Side-chain substitutions in a minibinder against a bacterial cold-shock domain

The target is a bacterial protein containing a cold-shock domain, a small β-barrel fold known for binding single-stranded nucleic acids. The site comprises a sheet face with exposed phenylalanines, a charged rim and an adjoining basic loop.

Target sequence: MAQTGEVKFFNNDKGFGFIKPDDGGADIFVHISAVQESGLTGLNDAQKVSFDTEPDRRGKGPKAVNISVINA

Starting 93-residue minibinder: GNPYLSDEELTLLLAERAVERVRAVAREMGIDEKGADIQAHKDFEFEELFLVVTMPDSPKNRAFFRRLIERYPALTPKKFKDEIILKGLVRLN

The two are predicted to dock like this:
């Protein structure tokens, strides 16, 4: 089941950002490669998103995959 | 470093060390570490860590961010609702 959240920031030049999950858990790391693999060119601050999580083998914490923008 | 660790194991060790360095600065300044979400993730392409520190917005926590920027000048602050975020790339070494 996908999670939802809000982009806290995304730095398109550096290719990373963080999502605040709606459920109040730890912030979720997102890399530009996952954004592009999801069919998106980037993310914007405060953007509402749907995503899955998986372990980030290169860091401490989860990372986002399968990202979709939730359109109002 | 330890040349017998896999790349993944070394990256996790370096990420843990980066987080602990941030926590050590917090302790020096009397900052409540429980209120901080400190994460580090490796950028595969550039041999750098994505470091992010998130805390409640307060004058003391803003001073802590200024101290961290002195040590890691590439970090930039951002406000998000009632929190402040310090984020950026830091080198592995």
């Amino acid at each position: 089941m996908a999670q939802t959240g809000e982009v806290k920031f995304f730095n398109n030049d550096k290719g990373f950002g963080f999502i605040k999950p709606d459920d109040g858990g730890a912030d979720i790391f997102v890399h530009i490669s996952a954004v592009q693999e999801s069919g998106l060119t980037g993310l914007n601050d405060a953007q509402k998103v749907s995503f899955d999580t998986e372990p980030d083998r290169r860091g401490k914490g989860p990372k986002a995959v399968n990202i979709s923008v939730i359109n109002a | 470093g330890n040349p017998y660790l896999s790349d993944e194991e070394l990256t996790l060790l370096l990420a843990e060390r980066a987080v602990e360095r941030v926590r050590a600065v917090a302790r020096e300044m009397g900052i409540d570490e429980k209120g901080a979400d400190i994460q580090a993730h490796k950028d595969f392409e550039f041999e750098e860590l994505f470091l992010v520190v998130t805390m409640p917005d307060s004058p003391k926590n803003r001073a802590f961010f200024r101290r961290l920027i002195e040590r890691y000048p590439a970090l930039t602050p951002k406000k998000f609702k009632d929190e402040i975020i310090l984020k950026g790339l830091v080198r592995l070494n």

All structures and binding effects described here were predicted computationally, and none was measured at the bench.

Initially, the binder's first strand paired with the target's loop backbone at Arg58 and Lys60, while its sheet covered target Phe9, Phe16, Phe18 and Phe29. Each variant carried substitutions in the parent sequence, meaning the best binder up to that point, and replaced it only by ranking better.

His41 to Leu with Lys78 to Glu ranked worse. The histidine had hydrogen-bonded to target Asp56, and the lysine had formed a salt bridge with target Asp45. Neither replacement can do the same, but the variant could not be placed reliably, and the two effects were inseparable.

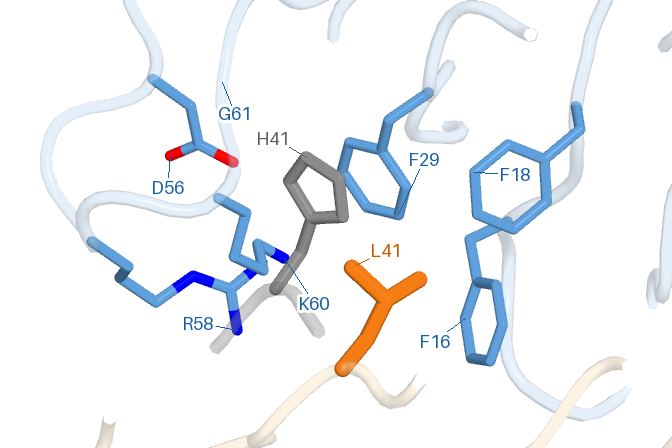
His41 to Leu, with the old side chain gray, the new one orange, and target residues including Phe29 and Asp56 blue. Throughout, dashed lines are the polar contacts of just the one model drawn; the text goes by what most predictions agree on, which may be fewer bonds.

Phe80 to Ala, in the third strand, was predicted to weaken binding. The ring had rested against target Glu6, Lys8 and Lys20, whose aliphatic stems a methyl group probably cannot cover. No dependable binding geometry emerged.

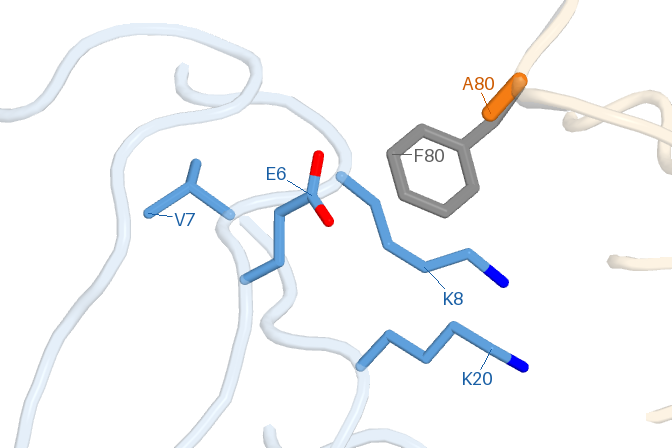
Phe80 to Ala, overlaid on the parent's pose beside target Glu6, Lys8 and Lys20.

Phe80 to Lys also ranked worse, leaving the binder's placement uncertain. Lysine has more reach than alanine, but lacks a flat face and would bring positive charge toward target Lys8 and Lys20.

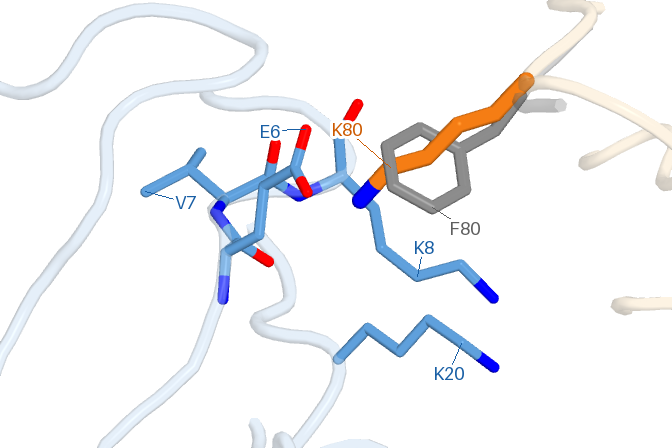
Phe80 to Lys, superposed on the parent's pose near target Glu6, Lys8 and Lys20.

With Gln39 to Ala, the modelled interaction got weaker. This first-strand glutamine had touched target Phe18 and hydrogen-bonded to the backbone of target Asp27. Losing its amide probably mattered, although the new complex was too uncertain to interpret.

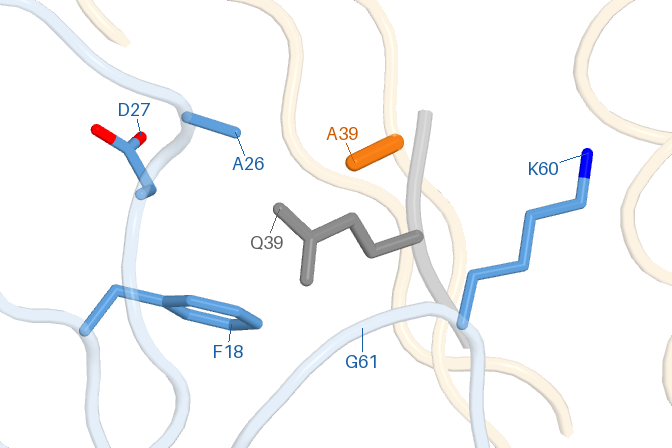
Gln39 to Ala beside target Phe18 and Asp27.

His41 to Tyr was predicted to destabilize the complex, and gave no trustworthy arrangement. Histidine had fitted among target Phe29, Asp56 and Gly61, where a longer ring may have been hard to accommodate in this parent.

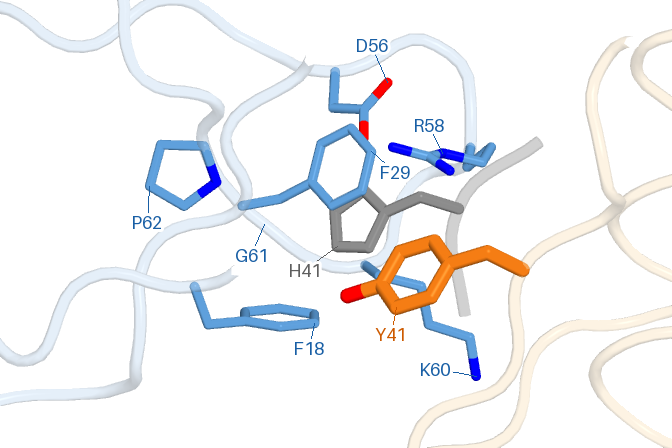
His41 to Tyr among target Phe29, Asp56 and Gly61.

Phe80 to Asp ranked worse, again without a well-defined complex. A charge complementary to target Lys8 and Lys20 did not make up for the ring. Since small, basic and acidic replacements all lost ground, broad nonpolar coverage seemed to be what counted here.

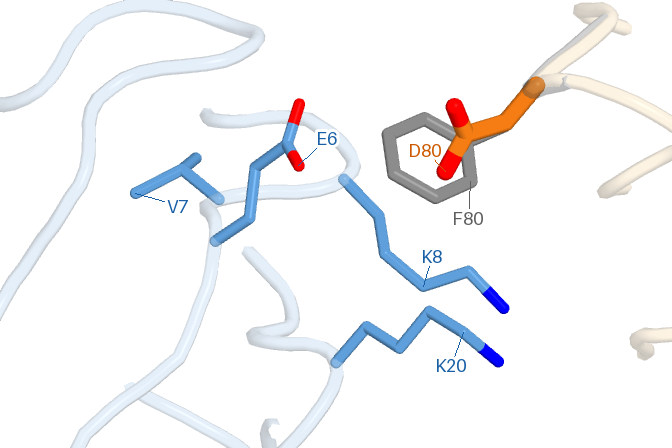
Phe80 to Asp, laid onto the parent's pose with target Glu6, Lys8 and Lys20.

Thr11 to Ala with Val52 to Tyr ranked far better and became the parent sequence. On the second strand, valine had reached only target Phe18. Tyrosine lay against target Phe9, Phe18 and Asp27 and hydrogen-bonded to Lys8 and Asp27, its ring suiting the aromatic patch and its hydroxyl the charged rim. Binder position 11, in the first helix, touched target Arg58 before and after. The contacts pointed to tyrosine as the likelier contributor, but neither substitution was tested alone.

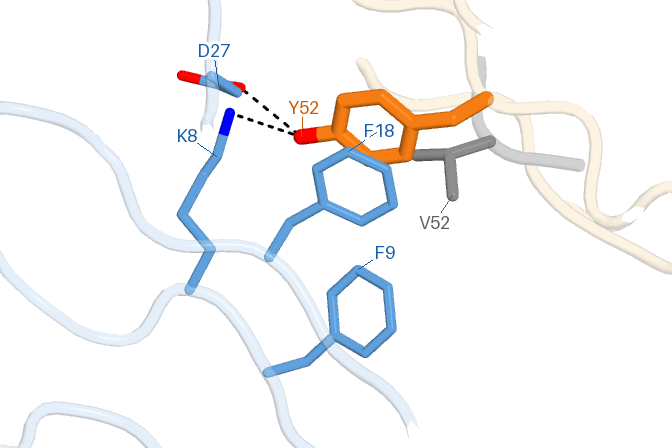
Val52 to Tyr with target Lys8, Phe9, Phe18 and Asp27.

Ala11 to Lys made the modelled interaction far weaker. Alanine had sat against target Arg58, whereas lysine found no lasting partner, and binder Glu8 lost a salt bridge to target Arg57. Repulsion from the basic loop was a plausible cause.

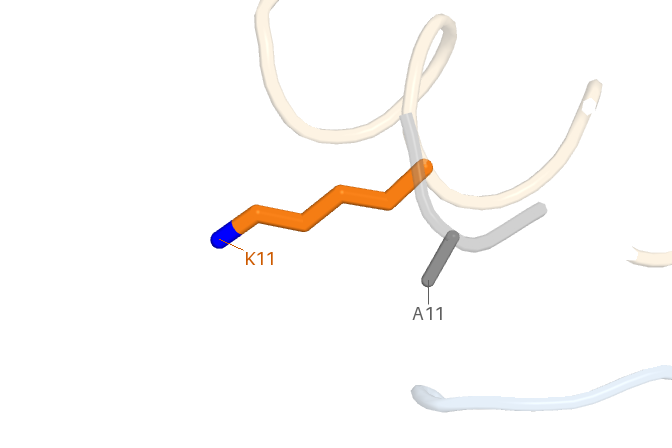
Ala11 to Lys, with the old binder laid onto the new pose and no target residue close enough to draw.

His41 to Leu, now on its own, ranked far worse. Leucine still touched target Phe29 and reached Gly59, but gave up target Gly61 and the hydrogen bond to Asp56. Nonpolar bulk alone apparently could not satisfy this partly polar pocket.

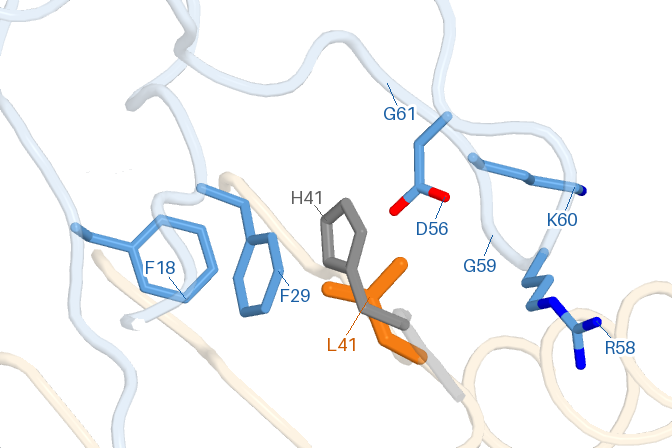
His41 to Leu near target Phe29, Asp56 and Gly59.

Asp43 to Met was predicted to strengthen binding and was carried forward. The aspartate, in a binder loop, had made no consistent contact, while methionine settled against target Phe16, Phe29 and His31. A flexible thioether suits aromatic faces better than a carboxylate does, which probably explains the gain. Binder Glu45 also acquired a hydrogen bond to target His31.

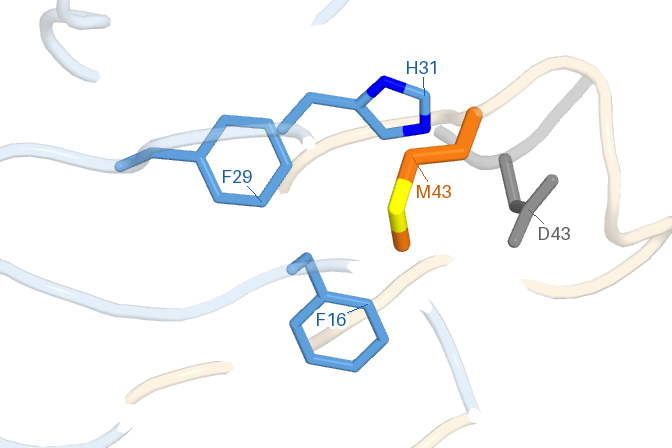
Asp43 to Met beside target Phe16, Phe29 and His31.

Combining Asp37 to Val with Glu45 to Trp weakened the modelled interaction. Valine stayed against target Ala26 but lost aspartate's hydrogen bond to the target Asp27 backbone. Tryptophan only grazed target His31, to which glutamate had hydrogen-bonded. Either loss could have contributed.

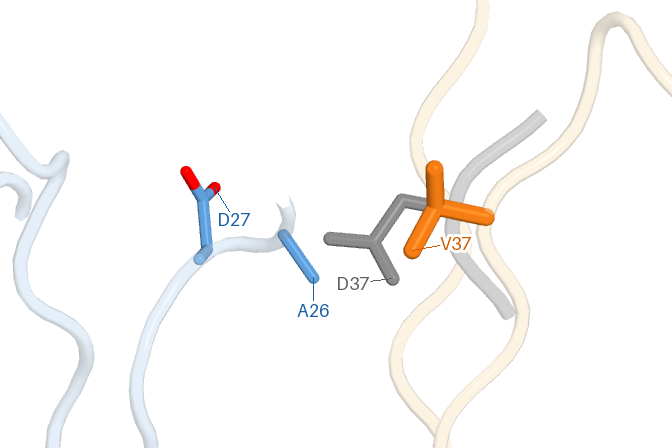
Asp37 to Val next to target Ala26 and Asp27.

Asp37 to Ala ranked worse too. It removed a negative charge close to target Asp27, but also the hydrogen bond to that residue's backbone and the contact with target Ala26. Those interactions seemed to outweigh the repulsion.

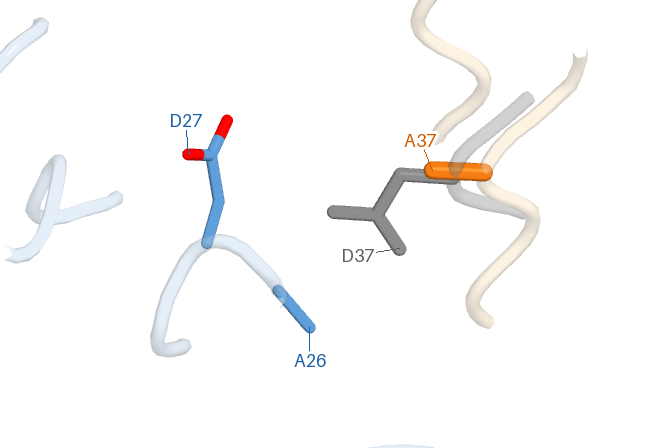
Asp37 to Ala with target Ala26 and Asp27.

Glu8 to Leu with Ala40 to Val was predicted to destabilize the complex. Binder position 8 still met target Arg57 and Arg58, and position 40 kept its backbone pairing with target Lys60, so these contacts did not explain the result. Lost charge complementarity may have mattered, as may binder Met43 and Glu45 disengaging from target His31.

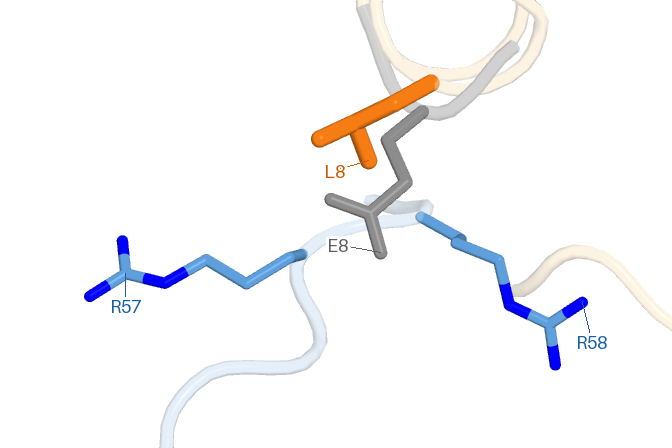
Glu8 to Leu beside target Arg57 and Arg58.

Asp37 to Asn with Gln39 to Asn ranked far worse, and the binder's position became unreliable. Both original side chains had hydrogen-bonded to the backbone of target Asp27. Though conservative, the substitutions changed the donor pattern at one position and the reach at the other, possibly spoiling a precise geometry.

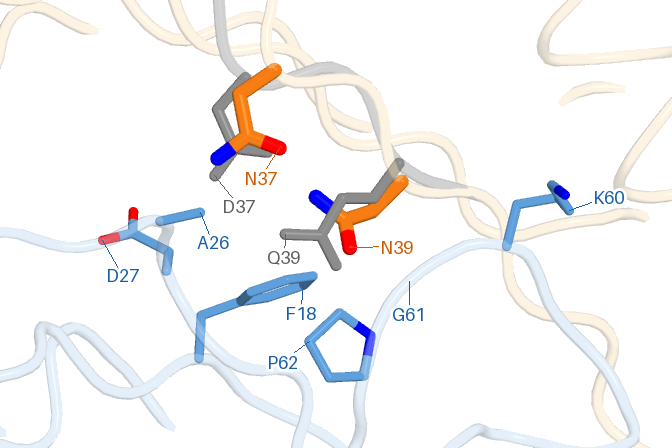
Asp37 to Asn and Gln39 to Asn near target Phe18, Ala26 and Asp27.

His41 to Tyr with Phe50 to Ala left predicted binding about unchanged, so the parent sequence stood. Tyrosine exchanged the hydrogen bond to target Asp56 for bonds to the target backbone at Gly61 and Pro62. Alanine, on the second strand, kept target Phe16 but lost Phe18. A level result like this can reflect neutral changes or opposing ones.

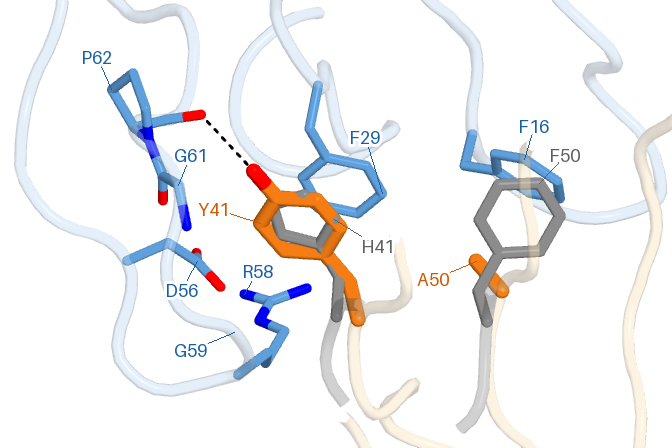
His41 to Tyr and Phe50 to Ala with target Phe16, Phe29, Gly61 and Pro62.

Glu8 to Lys with Phe80 to Arg was predicted to weaken binding greatly, and yielded no credible docking. The glutamate had lain by target Arg57 and Arg58, and the phenylalanine by target Lys8 and Lys20. Both substitutions therefore put positive charge where it would probably be repelled.

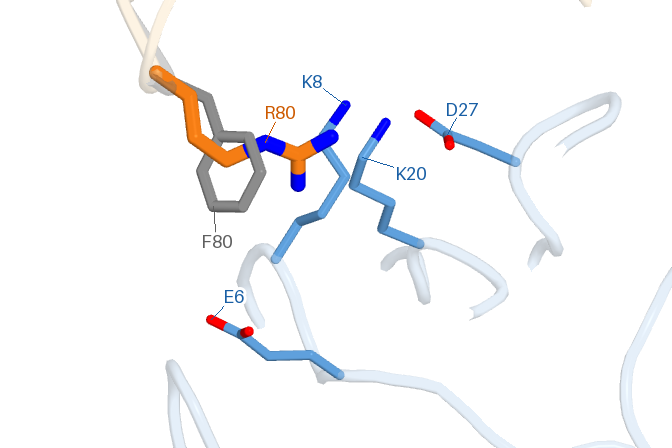
Phe80 to Arg, overlaid on the parent's pose near target Glu6, Lys8 and Lys20.

Phe50 to Ala alone ranked better and entered the parent sequence. The ring had contacted target Phe16 and Phe18, whereas alanine met Phe16 and Phe29. Binder Met43 added target Gly15, and binder Lys78 regained target Phe9 and its salt bridge to Asp45. The smaller residue may have let the sheets seat more comfortably. By comparison, tyrosine at binder position 41 had probably cancelled this benefit when the two were combined.

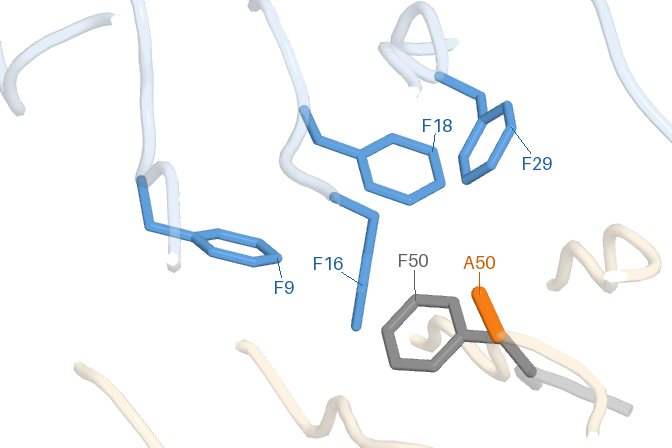
Phe50 to Ala among target Phe9, Phe16, Phe18 and Phe29.

After Gln39 to Phe, the modelled interaction was far weaker. Phenylalanine retained contact with target Phe18 but lost Gly61 and the hydrogen bond to the Asp27 backbone. Taken with the alanine and asparagine variants, this suggested a need for both glutamine's amide and its length.

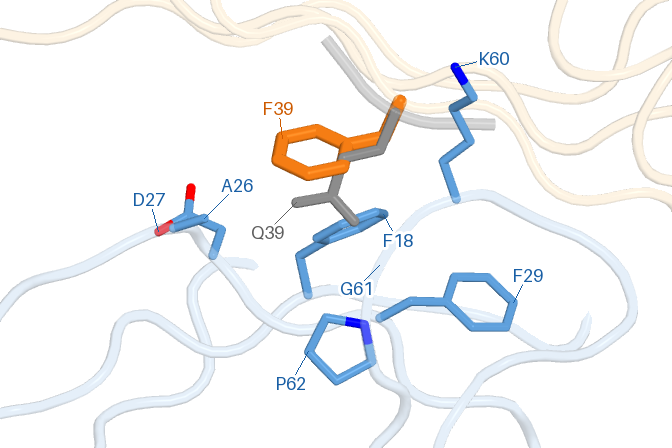
Gln39 to Phe beside target Phe18, Asp27 and Gly61.

His41 to Asn with Tyr52 to Met ranked far worse. Asparagine preserved the hydrogen bond to target Asp56 but no longer touched Gly61. Methionine covered much the same surface as tyrosine, without the hydrogen bonds to target Lys8 and Asp27. Each retained only part of the original role, and their shares of the loss were unresolved.

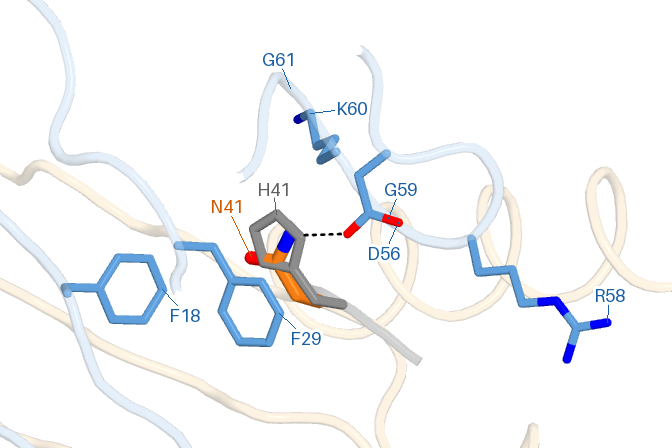
His41 to Asn with target Phe29, Asp56 and Gly61.

The best design overall carried Thr11 to Ala, Asp43 to Met, Phe50 to Ala and Val52 to Tyr. It ranked far better than the start, and its interface was predicted with confidence.

Final sequence: GNPYLSDEELALLLAERAVERVRAVAREMGIDEKGADIQAHKMFEFEELALYVTMPDSPKNRAFFRRLIERYPALTPKKFKDEIILKGLVRLN

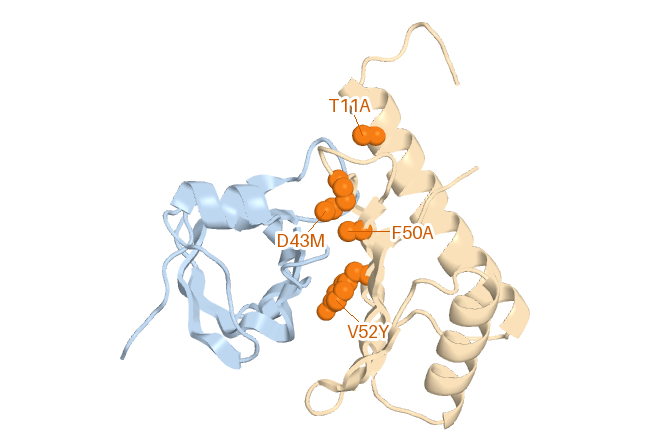
The final complex, with the target pale blue, the binder pale orange and side chains that differ from the start as orange spheres.

Against this target, the predictions favored a binder that pairs a strand with the basic loop and covers the phenylalanines while hydrogen-bonding to their polar surroundings. On the binder, that meant a hydroxyl-bearing ring at Tyr52, a compact polar ring at His41, a long amide at Gln39 and a backbone-binding carboxylate at Asp37. Nonpolar side chains did best when sized to their place: flexible at Met43, small at Ala50 and broad at Phe80. The predictions disfavored trading the hydrogen-bonding side chains for purely hydrophobic ones, and adding positive charge opposite the target's arginines and lysines, notably at binder positions 11 and 80.